Q: What surface does this nanobody cover on its target, a blue light sensor protein from a Rhodobacterales bacterium? The target sequence is: MLETKIKYLIYVSTPFGFNKKNINSILEISNLNNKKNSITGCLIYRSDLYLQYLEGPSKELENTYNKILNDKRHSNIKKLSENNSKRRLFASWAMRGDPLITSMWNNKDVMEGTVKKLNPAEAFKIFETVSREIDQFN

The starting binder is: QVQLQESGGGLVQPGGSLRLSCAASGFTLEDRMGRWYRQAPGEEREFVAFIFIALGFVNYADSVKGRFTISRDNGKNTLYLQMNSLKPEDTAVYFCVARIGIYKDSWGQGTQVTVSS

The two are predicted to dock like this:
């Protein structure tokens, strides 16, 4: 019988107009849309960086990414990885801005393009690790 | 029981070195992101160093870059912070920290480092 094809993608971008209003808007709108479209994942956010993992059915994921490409709240968007997947890393979609996750790079490294140079395996490993740090004590 | 235990602090002269250890029990540091923070009297905790061993990524606060080195010993479940060329402004209680659940961090009790002539 028909099986839903699951994919994931990872992208990095530069925030434009970073402030609490825009972050709250991203949170609210993304939660609603991603839940409706069966998209799960994680947005790591800082004033100088968006780094996001999204996973879900192929068609919905493609449509969601096209909306992201046209979103005026960021620029310099680069897809770091995209592949088919047999399983999800995340149970829901969430934003992560806390310093313990975002301490991986300083601002100079981000401005010099260090995150954009991540290869697909490195990018995936970051989100795989983030997803596992949630569950060790269940 | 989840626990982080720092050790290796003490009194040292400016220009001296110390090596801090952070032993984890009740959970595995493998595949995790390790972190050191410090807190001087009357100040908020501040970031010192970060490591993601699986990818070899490290990051440091500007104030310690080039002087401090974070590492982990495979098999000992322990983070390290090698501190060289110590300055009086490095005086603080040093903490290691690990994420152990959704929005949940485990902090050690801290170890005092005092840099004084």
């Amino acid at each position: 019988m028909l099986e839903t094809k699951i994919k994931y993608l990872i992208y990095v971008s530069t925030p434009f107009g970073f402030n609490k209003k825009n972050i709250n808007s991203i949170l609210e709108i993304s939660n609603l849309n991603n839940k409706k479209n069966s998209i799960t994942g994680c947005l790591i956010y800082r004033s100088d960086l968006y780094l996001q993992y999204l996973e879900g059915p192929s068609k919905e994921l493609e449509n969601t990414y096209n909306k992201i490409l046209n979103d005026k709240r960021h620029s310099n968007i680069k897809k770091l990885s995209e592949n088919n997947s047999k399983r999800r890393l995340f149970a829901s979609w969430a934003m992560r801005g806390d310093p313990l996750i975002t301490s991986m790079w300083n601002n100079k490294d981000v401005m010099e393009g260090t995150v954009k140079k991540l290869n697909p395996a490195e990018a995936f490993k970051i989100f795989e690790t983030v997803s596992r740090e949630i569950d060790q004590f269940n | 029981q989840v626990q982080l235990q720092e050790s290796g602090g003490g009194l040292v002269q400016p220009g001296g070195s110390l090596r801090l250890s952070c032993a984890a029990s009740g959970f595995t540091l493998e595949d995790r992101m390790g972190r050191w923070y410090r807190q001087a009297p009357g100040e908020e905790r501040e970031f010192v160093a970060f490591i993601f061993i699986a990818l070899g990524f490290v990051n440091y606060a500007d104030s310690v870059k080039g002087r401090f080195t974070i590492s982990r010993d495979n098999g000992k479940n322990t983070l390290y912070l090698q501190m060289n060329s110590l300055k009086p402004e490095d005086t603080a209680v040093y903490f290691c920290v690990a994420r152990i659940g959704i929005y949940k961090d485990s902090w050690g009790q801290g170890t005092q480092v005092t840099v004084s002539s």

A: It mainly covers helices and adjoining loops, where the target's hydrophobic Leu100, Met104 and Ile126 lie among charged residues such as Asp98, Lys125 and Glu133. Numbering is sequential along each chain, not an antibody scheme. All structures and outcomes here are computed predictions, untested by experiment.

Q: Each trial is compared with the reference, the best design so far. How does the binder mutation Asn59→Tyr, in CDR2, compare with the start?

A: Its predicted affinity falls far short. Asn59 hydrogen-bonds to the backbone of target Ser103 and rests against Met104 and Trp105. The variant cannot be placed reliably, so it is only an inference that a large ring does not fit where the small amide does.

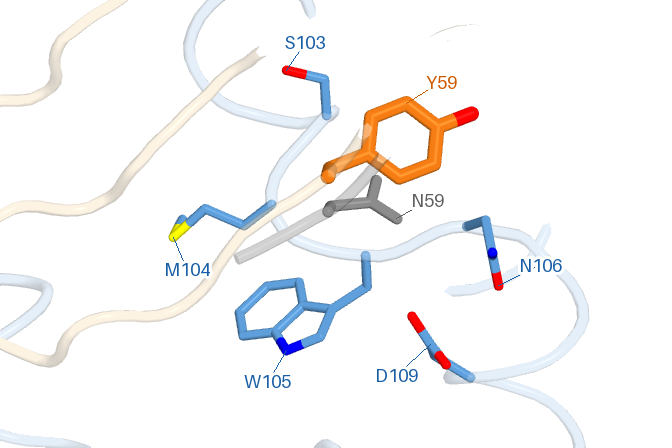
Asn59→Tyr, with the old side chain gray, the new one orange and target residues, including Ser103, Met104 and Trp105, blue. Only one of the repeated predictions is pictured each time, with dashes for its possible hydrogen bonds; some don't hold up in repeat predictions, and the text doesn't count them.

Q: Would Ile102→Leu, in CDR3, be worth keeping?

A: Yes, predicted binding improves, and this becomes the reference. Both side chains touch target Ile134, but the residue's backbone hydrogen bond switches from Ile134 to target Arg96. Leucine branches farther from the backbone, which may let the loop settle differently while keeping its hydrophobic contact.

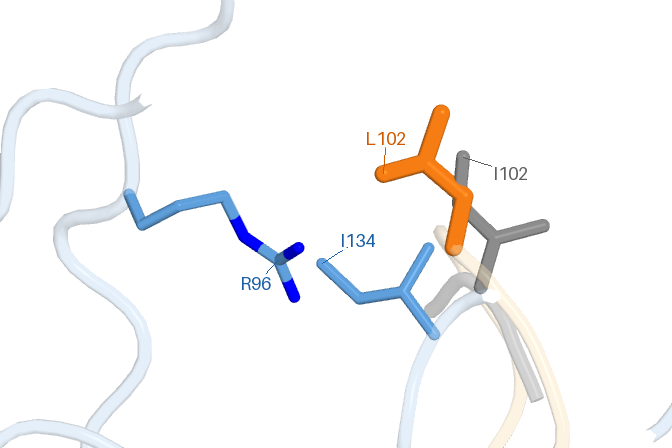
Ile102→Leu beside target Arg96 and Ile134.

Q: Which way does affinity move with Leu55→Phe, in CDR2?

A: Sharply downward, in the prediction. Both residues lie against target Glu122, Lys125 and Ile126, so the contacts alone do not explain the drop. Perhaps a broad, flat ring fits this patch less well than leucine's branched chain.

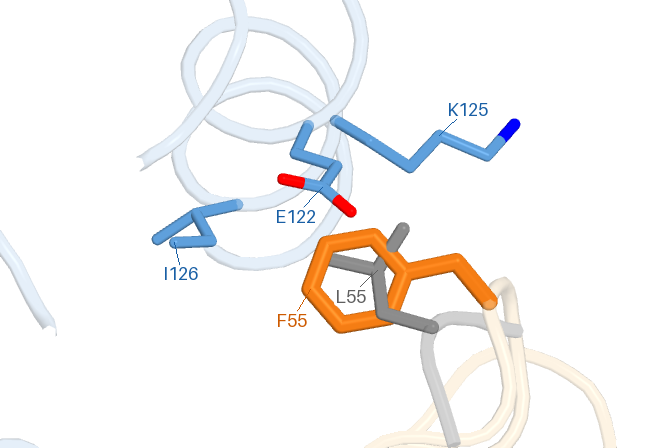
Leu55→Phe beside target Glu122, Lys125 and Ile126.

Q: Would Leu55→Asn be a step backward?

A: Yes, modelled binding worsens greatly, and no dependable bound arrangement emerges. Asparagine is close to leucine in size but polar, so it probably makes a poor partner for target Ile126 and the hydrocarbon portions of Glu122 and Lys125.

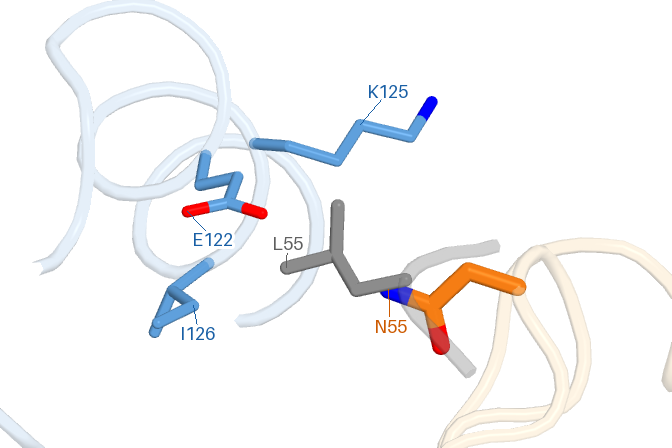
Leu55→Asn, laid onto the earlier design's pose, with target Glu122, Lys125 and Ile126.

Q: In which direction should Arg99→Gln + Asp105→Tyr, both in CDR3, shift affinity?

A: Upward; affinity is predicted to rise, and both mutations join the reference. Arg99 forms a salt bridge with target Asp98 but sits near the target's likewise positive Arg96, whereas Gln99 only grazes the surface. Tyr105 keeps the aspartate's contact with target Leu100 and adds packing and a hydrogen bond with Asp98. Less repulsion or better packing could explain the gain, but neither mutation can be credited alone.

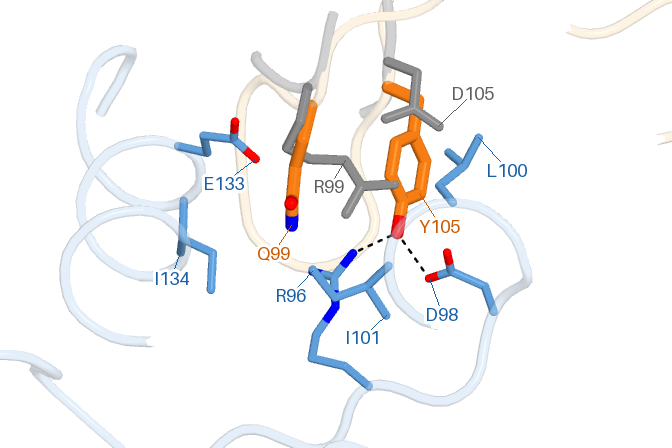
Arg99→Gln + Asp105→Tyr among target residues including Arg96, Asp98, Leu100 and Glu133.

Q: Consider Phe50→Leu, in CDR2. Does it raise, lower or preserve binding?

A: It lowers predicted binding greatly. Phe50 covers target Ser103 and Met104, while leucine reaches only Met104, and the binder's Phe57 loses touch with target Leu118. The ring seems to fill space that leucine cannot, and may support its neighbours.

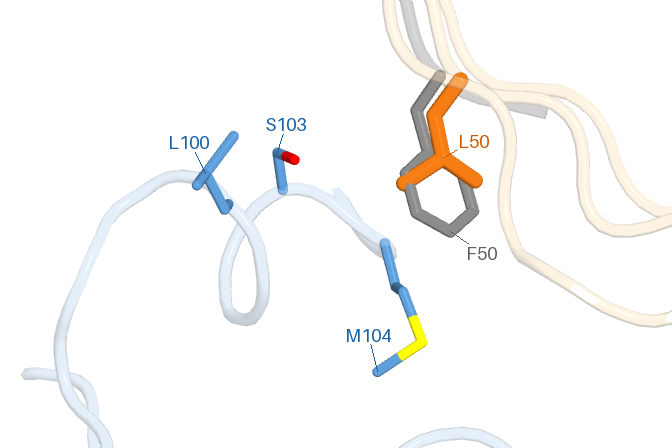
Phe50→Leu beside target Leu100, Ser103 and Met104.

Q: How does Phe27→Tyr, in CDR1, compare with the reference?

A: Its computed affinity is a close match, and the reference stands. Phe27 leans on target Phe137, whereas tyrosine merely brushes Glu133. Binder Val2 also leaves Phe137 and binder Arg32 loses its hydrogen bond to target Gln136, while binder Phe52 gains contact with target Met104. These changes may offset one another or simply matter little.

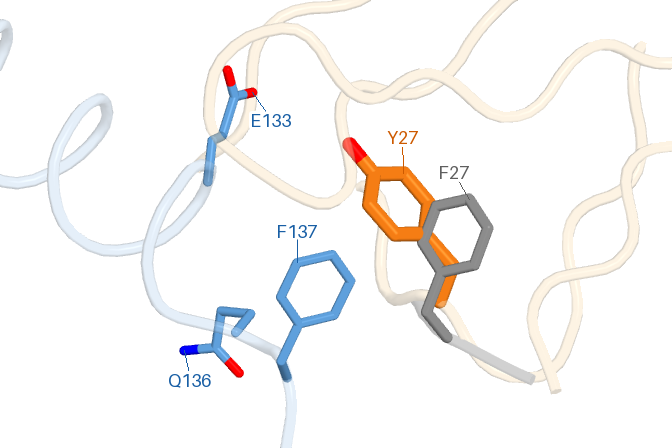
Phe27→Tyr with target Glu133, Gln136 and Phe137.

Q: Would Phe27→Trp be worth adopting?

A: Not especially; predicted binding barely changes, so Phe27 stays. Tryptophan gives up the contact with target Phe137 and finds no lasting replacement. Together with the tyrosine result, this suggests that the contact between the two rings contributes little.

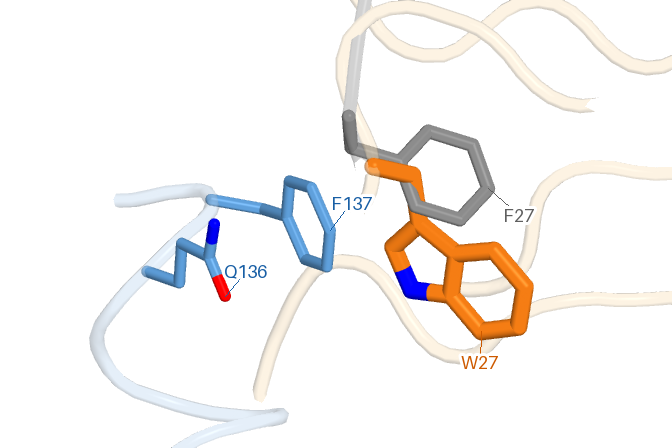
Phe27→Trp with target Gln136 and Phe137.

Q: Where does affinity go with Leu55→Glu?

A: Far downward, by prediction. Leucine's packing against target Glu122, Lys125 and Ile126 gives way to an uncertain placement of the binder. Glutamate could in principle pair with Lys125, but it would also bring negative charge near Glu122 and onto a partly hydrophobic patch, which plausibly costs more.

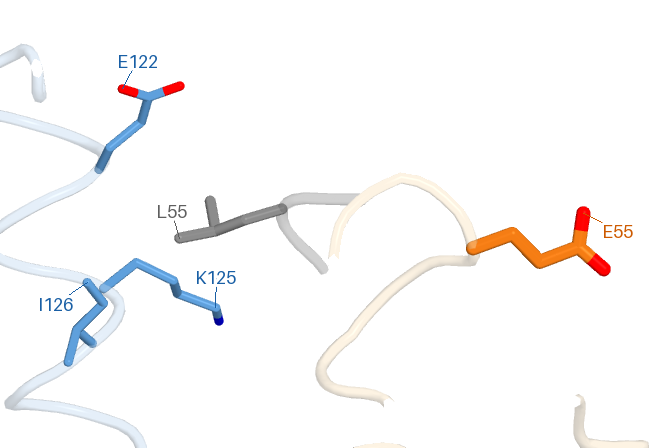
Leu55→Glu, laid onto the earlier design's pose, with target Glu122, Lys125 and Ile126.

Q: Would Tyr103→Asp, in CDR3, set the binder back?

A: No, it is a predicted step forward, and it is carried into the reference. Tyrosine touches target Met95 and hydrogen-bonds to its backbone. Aspartate trades those contacts for a salt bridge with target Arg96, so a complementary charge appears more useful here than the ring.

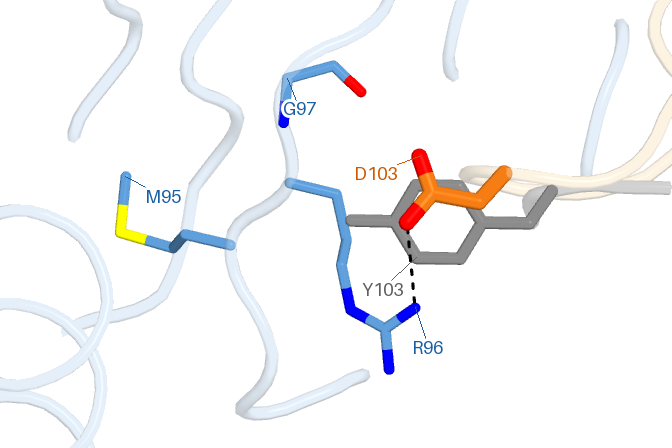
Tyr103→Asp beside target Met95, Arg96 and Gly97.

Q: On this updated reference, which way should Leu55→Asn shift affinity?

A: Downward; affinity is expected to drop, and Leu55 stays. This time the binder settles in a shifted position. Asn55 hydrogen-bonds to target Lys125, Glu128 and Thr129 but lacks leucine's contacts with Glu122 and Ile126. Binder Met33 and Tyr37 gain contacts, while Val2, Phe27 and Arg32 lose some. The new hydrogen bonds apparently do not repay the lost packing.

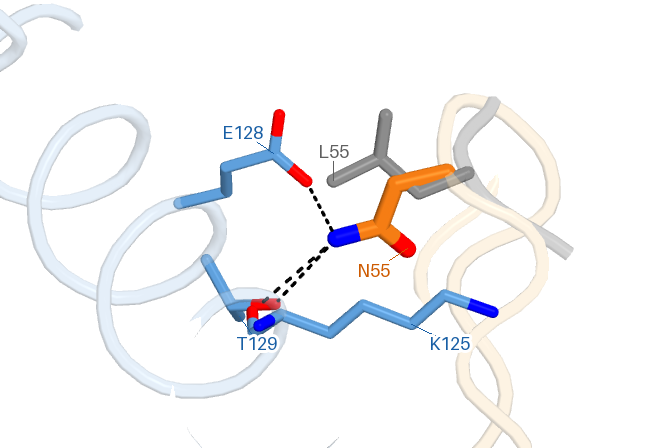
Leu55→Asn, with the old binder laid onto the new pose, near target Lys125, Glu128 and Thr129.

Q: Take Asp31→Leu, in CDR1. Is binding raised, lowered or preserved?

A: Lowered greatly, according to the prediction. Asp31 only skims target Thr129 and Arg132, and leucine makes no stable contact, so direct contacts explain little. Elsewhere, binder Leu29 and Arg32 gain contacts, but binder Met33 loses its backbone hydrogen bond to target Glu133, and binder Leu55 and Leu102 part from target Ile126 and Ile134, respectively. Aspartate may help shape the loop or complement nearby positive charge; in the starting design it forms salt bridges with target Lys125 and Arg132.

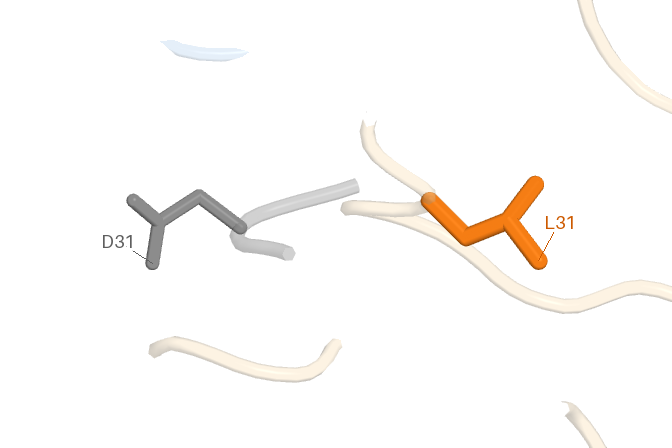
Asp31→Leu, with the old binder laid onto the new pose and no target residue close enough to draw.

Q: How does Phe50→Leu fare against the present reference?

A: It again falls far short in modelled affinity. As before, leucine keeps target Met104 but loses Ser103, and binder Phe57 leaves target Leu118, though it now touches Trp105. Among other changes, binder Asp103 approaches the similarly charged target Asp98. The same losses in two backgrounds strengthen the case for the ring.

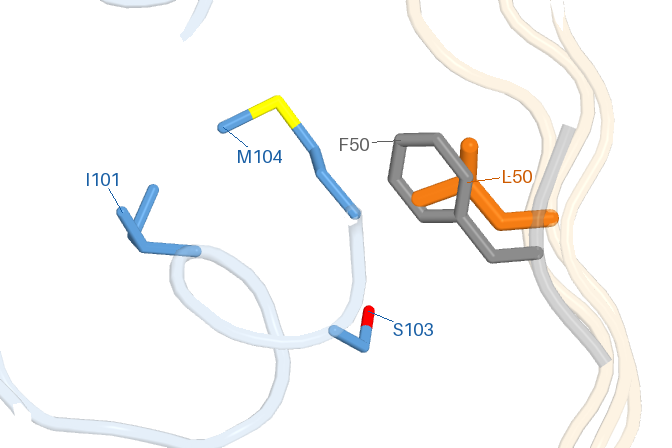
Phe50→Leu beside target Ile101, Ser103 and Met104.

Q: If Leu102→Gly were adopted, would it be worth keeping?

A: No, predicted binding declines steeply. Leucine nestles against target Arg96 and Ile134. Glycine makes backbone hydrogen bonds to both but has no side chain to pack, and binder Arg32 and Asn59 lose contact with target Glu133 and Trp105, respectively. An unfilled space and a floppier loop are both plausible costs.

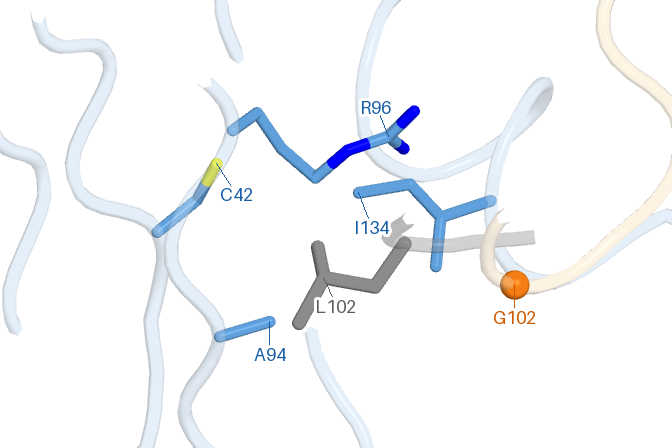
Leu102→Gly with target Cys42, Ala94, Arg96 and Ile134.

Q: Which direction does affinity take with Leu55→His?

A: Steeply downward in the prediction, with no trustworthy placement on the target. Histidine is both flat and polar, so it probably cannot reproduce leucine's fit against target Glu122, Lys125 and Ile126. A need for both aliphatic shape and hydrophobicity would also account for phenylalanine, asparagine and glutamate.

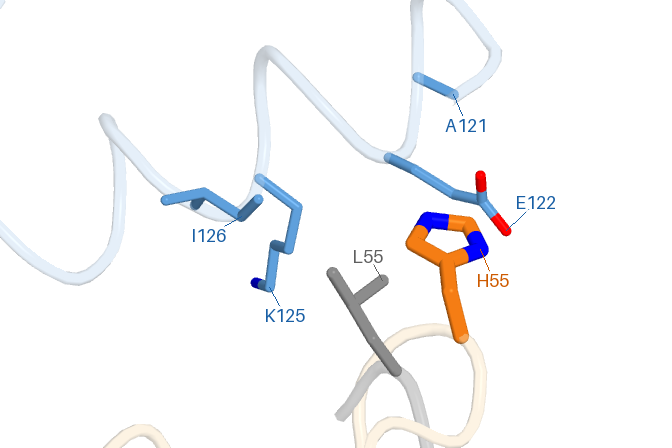
Leu55→His with target Ala121, Glu122, Lys125 and Ile126.

Q: Would Arg35→Gly, in CDR1, be a step backward?

A: No, computed binding takes a step forward, and this becomes the reference. Arginine hydrogen-bonds to the backbone of target Leu100, which glycine scarcely reaches. The binder's framework Tyr37 now bonds to that backbone and to target Ser103. Binder Phe27 moves from target Phe137 to Ile134, and binder Arg32 lets go of target Glu133 and Gln136. Removing a long, charged side chain may let the surface around Leu100 sit closer.

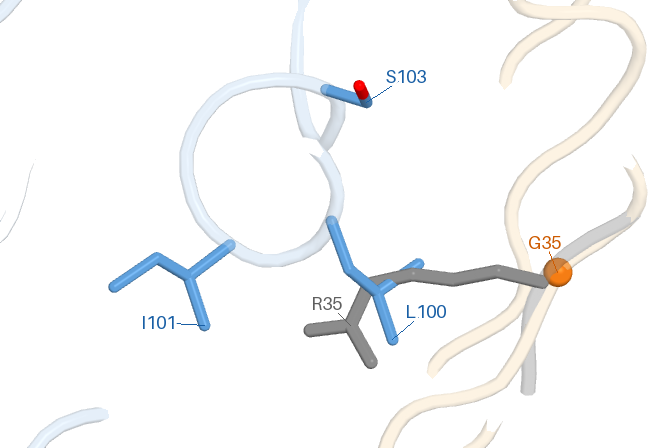
Arg35→Gly beside target Leu100, Ile101 and Ser103.

Q: Which design is best overall?

A: The one carrying Arg35→Gly + Arg99→Gln + Ile102→Leu + Tyr103→Asp + Asp105→Tyr. It is predicted to bind far better than the start, with a confidently modelled interface. Its sequence is: QVQLQESGGGLVQPGGSLRLSCAASGFTLEDRMGGWYRQAPGEEREFVAFIFIALGFVNYADSVKGRFTISRDNGKNTLYLQMNSLKPEDTAVYFCVAQIGLDKYSWGQGTQVTVSS

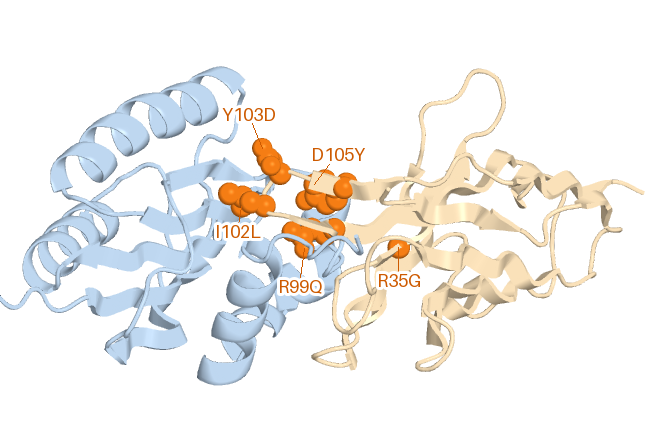
The whole final complex, with the target pale blue, the binder pale orange and side chains that differ from the start as orange spheres.

Q: What does this target want from a binder?

A: The predictions favor a closely fitted CDR2: an aromatic Phe50 over target Ser103 and Met104, an aliphatic Leu55 against Glu122, Lys125 and Ile126, and a small amide at binder position 59 to bond with the Ser103 backbone.

In CDR3 they favor leucine at 102, which ends up against target Phe90 and Arg96, and Gln99 together with Tyr105, the latter lying across target Asp98, Leu100 and Ile101. Aspartate is preferred at binder positions 31 and 103. In the final model Asp31 pairs with target Lys125, but Asp103 lacks its earlier salt bridge and sits near target Glu133, so its role is uncertain. Glycine is favored at binder position 35, apparently making way for Tyr37, while position 27 accepts all three aromatic residues tried.

The predictions argue against trimming the binder's Phe50 or Leu102, putting a bulky ring at 59, making 31 hydrophobic, or replacing Leu55 with an aromatic, polar or charged residue.